The starting design is a helical minibinder of 88 residues, set against a bacterial protein-tyrosine-phosphatase.

Target sequence: MQIMYVCTGNQCRSVMAEYYTRAKLADRGIGLQSGNITVRSAGTLHYPPHPADPMVIDLLKNDGIDANSHSSTPLTTDISRQADLILCFEREQISDLLEQNPLAIRKVFLFNDFVNACKHMHAEGPIAGDTAADRLIEIMDCVPMLRPFLPTALETEDPHRQSREVFERVYAEIKHGVDIMLGAVA

Starting binder: MTEPERLKEKFKAEGLLPEEVIYAIGKELKIALEFILDLSNLAQDAVNRGVPVTKAQIEGYAERGKADNVSPQLVKDLIDAFLEIARQ

Folding the sequences together gives this model.
């Protein structure tokens, strides 16, 4: 099972989420079974490859996570087909994906909507599934039934060209959401 | 024929795939993309599980649709059209 994080530039939000998720999957031992979970990121902006934002690299490094090898990847139909779960940080990114690949309609969510669903389901008890990957699939299947009763999710602020305080706030939000998601399926 | 059903038939006749039809209906009716996705996925899940979409589910989305300027009748008509798409 592949999780794909999508933002605009693939330098900030989706990089934070990819690298933090991969590190926490390893720390928790999730995906050591036949339901392996892999993580990737891409951006809706099509431009030459860029490294992660220097501030993102620094914030991840402070948590012991090395993102120096990151190179931005433009979102294409072929790349989005490979993903089993796609998490976007803005509604416009969802729109850009579906205009390019309408077949992603069943597997794309706003990050904070998906986190809200994970939190709600986990609070009700153990999530059905033999593996963490199976439990992610169960959450994906339940979102449409839950969505009207969940709080309205906010988009994740774009920290690009903003202060370090904005980067820290966005990184904290993404870490919190990833911890909720991985905690629900662990 | 309801407006969602008319649009479904129009886009199918243009050769669009089921998922493309859903996206195109949402664009034509100027309905929030997340709302269209949720209704479509609700219908598809109901068909996959072999169960009806419940009255409570329809009413829940009808209430949420007020914030998006989508009438309760339009929500019902969209769910019906999306159930037909999911059964194919």

The structures and changes in binding described here are computational predictions, not experimental observations.

The binder's helix 2 lies along target residues Leu98 to Ile105, with Lys27 forming a salt bridge to Glu99. Helix 3 crosses the middle of the site, where Ser40 and Asn41 hydrogen-bond to the target's Arg106, and Glu34 and Asp38 pair with its Arg147. From helix 4, Tyr61 and Arg64 reach the target's Pro144 to Pro148 stretch.

Throughout, residues numbered up to 88 belong to the binder and higher ones to the target. Each mutant is built on and compared with the template, the best design so far.

## Mutant 1: Y23V

Tyr23, on helix 2, rests against the target's Leu98 and Glu99. With valine there, the modelled interaction gets much stronger, and this mutant becomes the template.

Val23 touches Leu98 and Pro102, while Lys27 settles against Glu99. A compact hydrophobic side chain probably lets the helices fit together better than a bulky ring does.

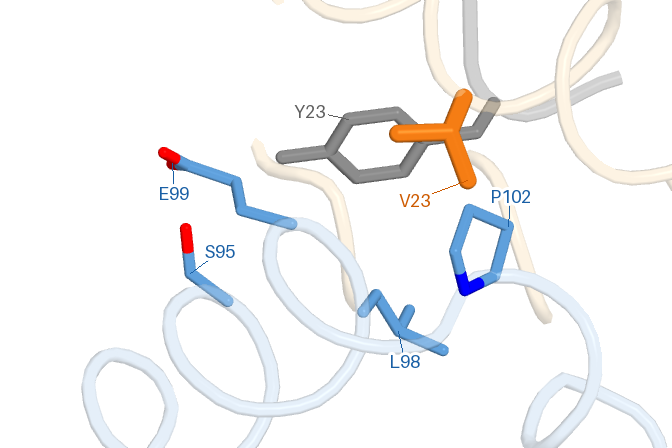
Y23V beside target Leu98, Glu99 and Pro102, with the old side chain gray, the new one orange and target residues blue. Each close-up shows one of several predicted models, with close polar atoms joined by dashes; some don't hold up in repeat predictions, and the text doesn't count them.

## Mutant 2: K27Q/L42I

Lys27 lies against the target's Glu99, and Leu42, on helix 3, against Pro144. The modelled interaction weakens sharply, so the template stays.

Neither new residue holds a steady contact, and Val23 loses Leu98 and Pro102. Removing the positive charge beside Glu99 is a plausible cause, though the two substitutions are not tested separately.

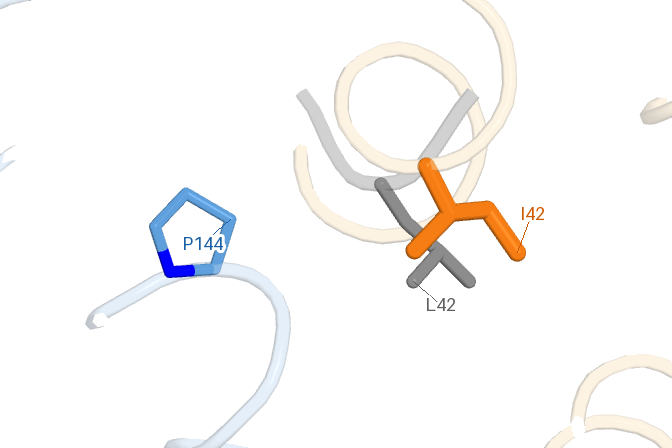
L42I beside target Pro144.

## Mutant 3: F35M/R64L

Phe35, on helix 3, only grazes the target's Arg91, while Arg64 hydrogen-bonds to the backbone of Arg147 and Leu150. This pair makes the modelled interaction much weaker and is dropped.

Met35 has no lasting contact, and Leu64 touches Pro148 but cannot form side-chain hydrogen bonds. The loss may reflect a nonpolar group in a polar spot, altered packing within the binder without the phenylalanine, or both.

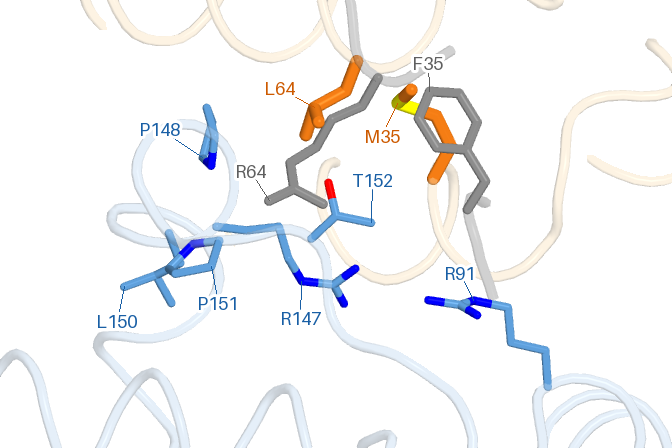
F35M/R64L with target Arg91, Arg147, Pro148 and Leu150.

## Mutant 4: D38E/D68Y

Both aspartates form salt bridges, Asp38 with the target's Arg147 and Asp68, on helix 4, with Arg91. The modelled interaction gets stronger, and both substitutions enter the template.

Glu38 keeps the bridge and also lies against Arg147, although it comes near the negative Asp113. Tyr68 hydrogen-bonds to Arg91, and the binder's Arg49 gains a bond to the backbone of Asp141. Glutamate's extra reach may suit Arg147, which Glu34 no longer pairs with, but either substitution could be responsible.

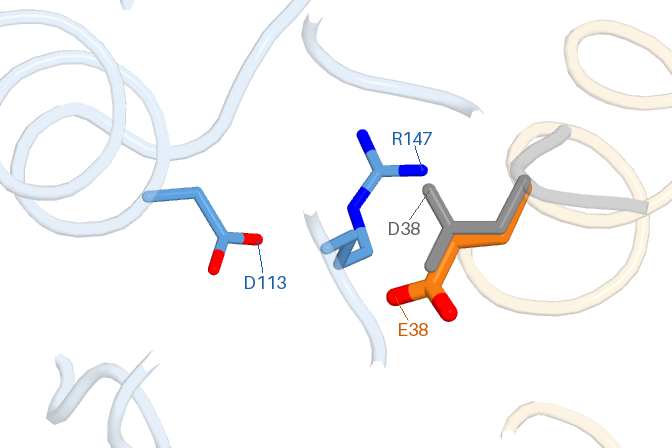
D38E with target Asp113 and Arg147.

## Mutant 5: V23Y/N41L

Val23 touches the target's Pro102. Asn41 hydrogen-bonds to Arg106 and the backbone of Ile105, and also meets Pro144. The result is a far weaker modelled interaction, and neither substitution is kept.

Leu41 sits among the same neighbours without the hydrogen bonds. Tyr23 finds no stable partner, and the binder's Glu19 loses Pro102, Leu103 and Ile105. Given mutant 1, the returning tyrosine likely explains at least part of the decline.

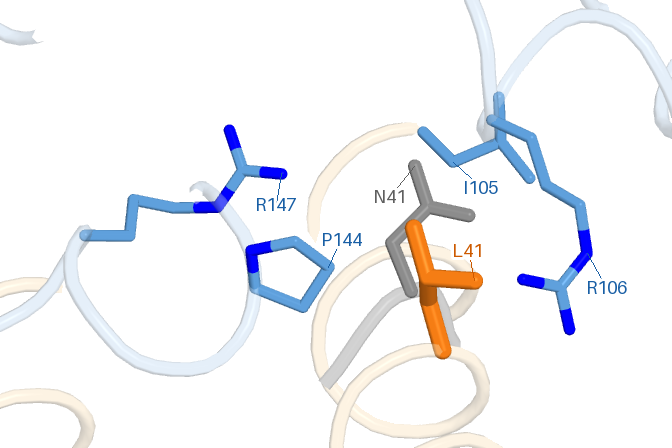
N41L among target Ile105, Arg106 and Pro144.

## Mutant 6: S40D/Y68V

Ser40 bonds to the target's Arg106 through both backbone and side chain, and Tyr68 hydrogen-bonds to Arg91. The modelled interaction gets weaker, leaving the template as it is.

Both positions lose their hold, and Asn41 no longer nestles against Arg106. The missing hydrogen bonds are the likely cost. Placing an acid near an arginine does not guarantee a salt bridge, and Asp40 forms none.

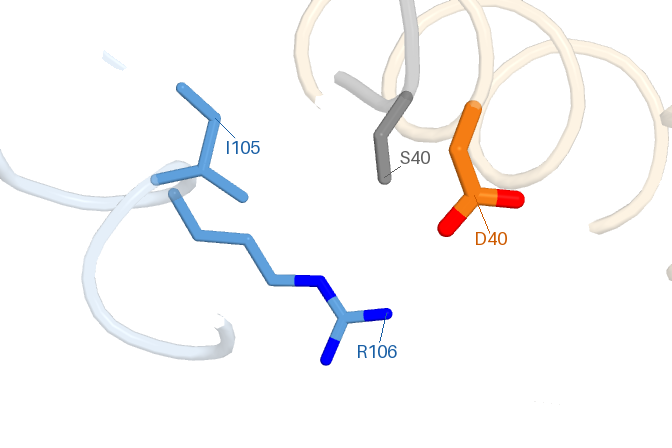
S40D beside target Ile105 and Arg106.

## Mutant 7: R49V/Y61E

Arg49, on helix 3, bonds to the backbone of the target's Asp141. Tyr61 lies on Arg147 and Pro148 and hydrogen-bonds to Arg147 and the Pro144 backbone. Replacing both weakens the modelled interaction, and the mutant is set aside.

Val49 makes no steady contact, and Glu61 retains only Pro148. Glutamate apparently cannot stand in for tyrosine's broad ring and hydroxyl donor, though losing Arg49 may matter too.

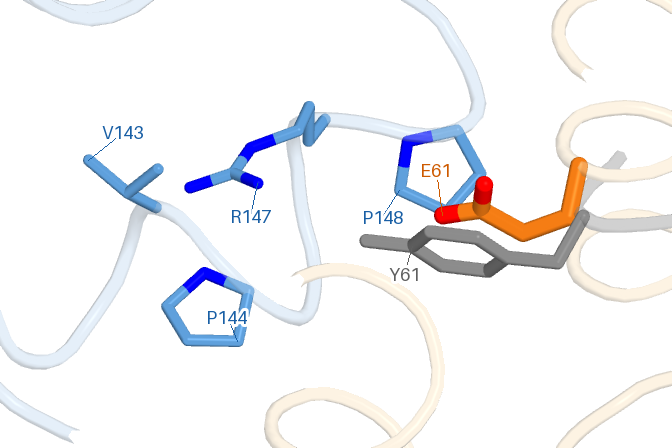
Y61E with target Pro144, Arg147 and Pro148.

## Mutant 8: L37A/D45S

On helix 3, Leu37 contacts the target's Leu98 and Ile105, and Asp45 contacts Pro144. Here the modelled interaction strengthens, and the pair is carried forward.

Ala37 keeps only Ile105. Ser45 touches Pro144 and Met145 and takes over from Arg49 in bonding to the Asp141 backbone. The binder's Ile22, Glu34 and Leu42 also gain contacts. Smaller side chains may let the helix seat more closely, and removing a negative charge near Asp141 may help, but their shares cannot be separated.

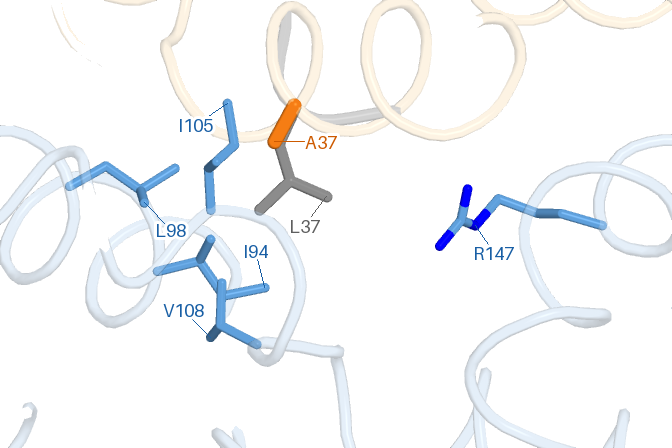
L37A among target Ile94, Leu98 and Ile105.

## Mutant 9: E20Y/N41G

Glu20, on helix 2, touches the target's Pro102, while Asn41 bonds to Ile105 and Arg106. The modelled interaction is about the same, so the template is retained.

Tyr20 adds a contact with Leu103, whereas Gly41 merely brushes Arg106 and Pro144. Either a gain offsets a loss, or the asparagine's hydrogen bonds contribute less than their central position suggests.

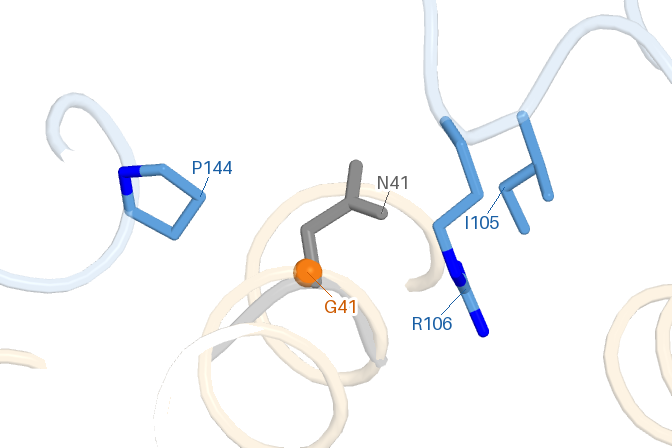
N41G with target Ile105, Arg106 and Pro144.

## Mutant 10: E34S/R64Y

Glu34 touches the target's Arg91 and Ile94 and hydrogen-bonds to Ser95. Arg64 rests on Arg147, close to that residue's positive charge and Arg91's. The modelled interaction hardly shifts, and the pair is not adopted.

Ser34 keeps the packing and the backbone bond to Ser95. Tyr64 hydrogen-bonds to Arg147 and reaches Pro148, but Glu38 and Tyr61 each give up a contact with Arg147. That arginine seems simply to exchange partners.

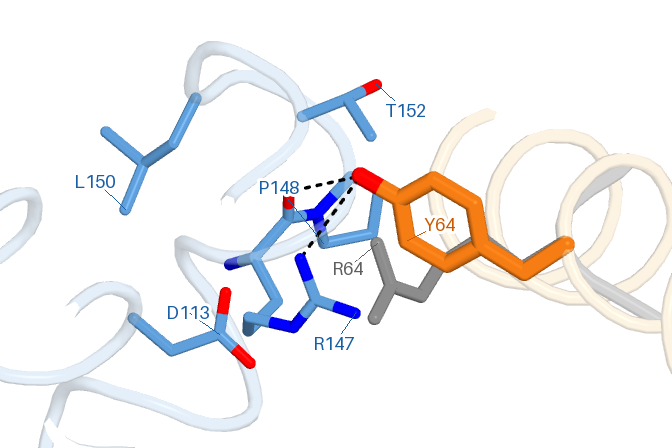
R64Y near target Arg147, Pro148 and Leu150.

## Mutant 11: Q57Y/R64H

Gln57, on helix 4, bonds to the backbone of the target's Met145 and touches Phe149, while Arg64 lies on Arg147. There is no appreciable change in the modelled interaction, and the template stands.

Tyr57 trades the hydrogen bond for packing against Met145 and still meets Phe149. His64 hydrogen-bonds to Arg147. Any relief of charge repulsion may be balanced by packing lost elsewhere, including that of Glu38 against Arg147.

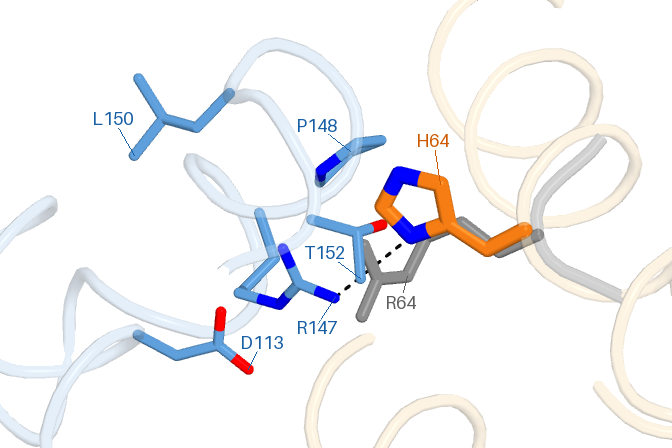
R64H near target Asp113, Arg147 and Pro148.

## Mutant 12: N41W

Asn41 sits between the target's Arg106 and Pro144, bonding to Arg106 and the Ile105 backbone. Tryptophan makes the modelled interaction weaker and is not kept.

Trp41 reaches further, to Lys107, Phe109 and Met140, but loses the hydrogen bonds. Along the same helix, Glu34 loses its backbone bond to Ser95 and Ser45 leaves Met145. Since glycine is tolerated in mutant 9, bulk that disturbs the helix's seating is a likelier explanation than the missing bonds alone.

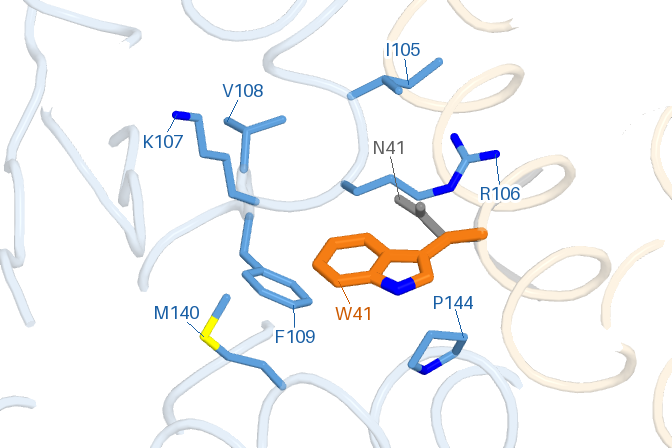
N41W among target Arg106, Lys107, Phe109, Met140 and Pro144.

## Mutant 13: K27Y/Q57V

Lys27 forms a salt bridge with the target's Glu99, and Gln57 engages Met145 and Phe149. The modelled interaction becomes much weaker, and both substitutions are discarded.

Tyr27 has no persistent contact, and Val57 keeps only Phe149. The binder's Lys30 picks up Glu99, but Leu17 and Glu19 come away from Leu103. Together with mutant 2, this suggests that Lys27 positions helix 2, although each case includes another substitution.

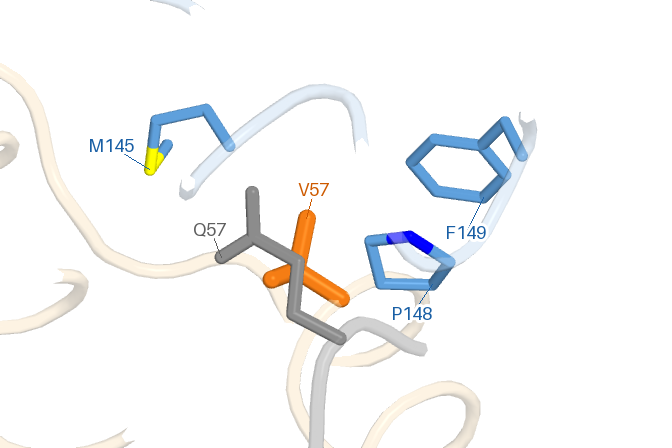
Q57V beside target Met145, Pro148 and Phe149.

## Mutant 14: E34Y/R64Q

Glu34 meets the target's Arg91, Ile94 and Ser95, and Arg64 meets Arg147. The modelled interaction holds roughly level, with no change of template.

Tyr34 keeps those neighbours and adds hydrogen bonds to Asp113 and Arg147. Gln64 also bonds to Arg147, while Tyr61 loses its hold on it. The new bonds probably replace existing ones with little net benefit.

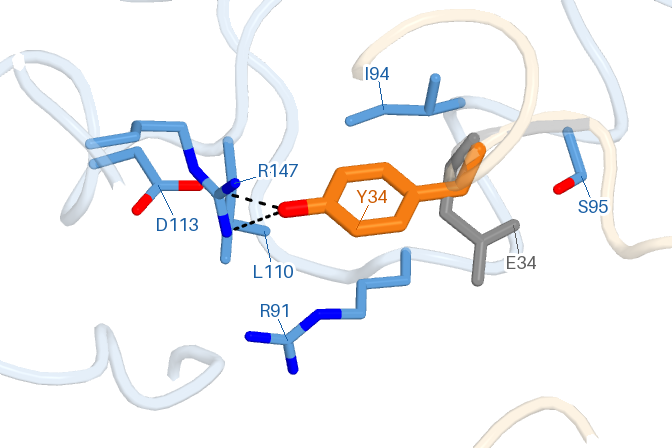
E34Y with target Arg91, Ile94, Ser95, Asp113 and Arg147.

## Mutant 15: E34D/L42I

Glu34 hydrogen-bonds to the target's Ser95 beside Arg91 and Ile94, and Leu42 covers Pro144 and Met145. These substitutions leave the modelled interaction essentially unchanged and are not taken up.

Asp34 and Ile42 reproduce the old contacts, which likely explains the result, although Glu38 loses its salt bridge to Arg147. Tolerance of isoleucine here points to K27Q as the main problem in mutant 2, though the templates differ.

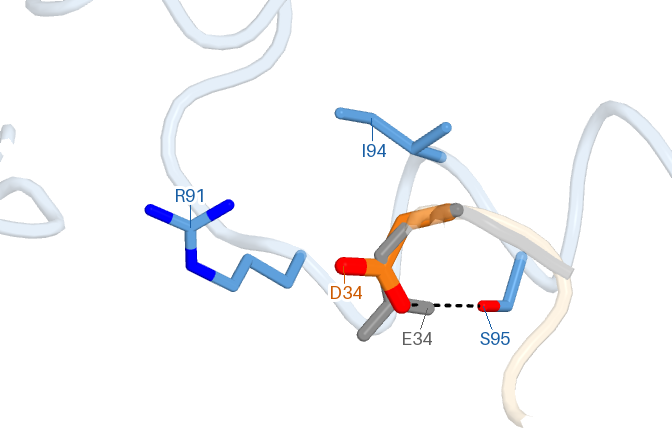
E34D beside target Arg91, Ile94 and Ser95.

## The final design and what the target wants

The best design overall is mutant 8, which carries Y23V/L37A/D38E/D45S/D68Y. Its modelled interaction is much stronger than that of the starting design, and its interface is predicted with confidence.

Final binder: MTEPERLKEKFKAEGLLPEEVIVAIGKELKIALEFIAELSNLAQSAVNRGVPVTKAQIEGYAERGKAYNVSPQLVKDLIDAFLEIARQ

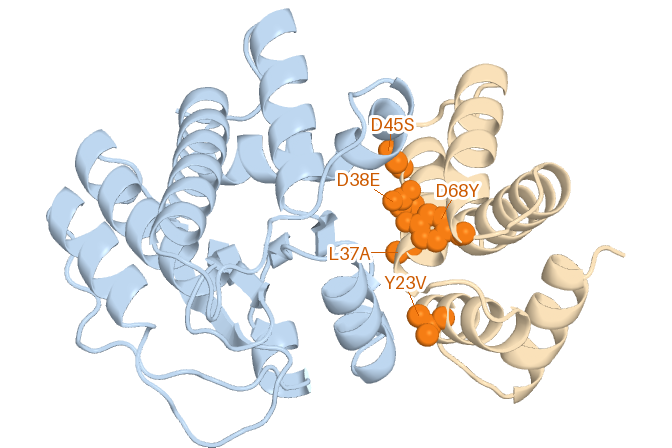
The final complex, with the target pale blue, the binder pale orange and side chains that differ from the start as orange spheres.

On helix 2, the predictions favor a small hydrophobic residue at position 23, facing the target's Pro102. Valine in place of tyrosine is the only gain traced to a single substitution. They also appear to favor lysine at 27, opposite Glu99.

On helices 3 and 4, the evidence comes mostly from paired substitutions. The favored combination has alanine at 37 against the target's Ile105, glutamate at 38 pairing with Arg147, and serine at 45 bonding to Asp141. It keeps small, neutral, polar residues at 40 and 41 for Arg106, an aliphatic residue at 42 over Pro144 and Met145, and tyrosine at 61 across Arg147 and Pro148. Tyr68 is retained but is not among the final contacts, so its role is uncertain. Position 34 accepts varied side chains, and 64 accepts several that can hydrogen-bond.

The predictions argue against bulky rings at 23 and 41 and, less directly, against removing Lys27, placing acids at 40 or 61, or using leucine at 64. Overall they favor side chains that let the helices sit well together, while extra hydrogen bonds to the target's Arg147 bring no clear predicted gain.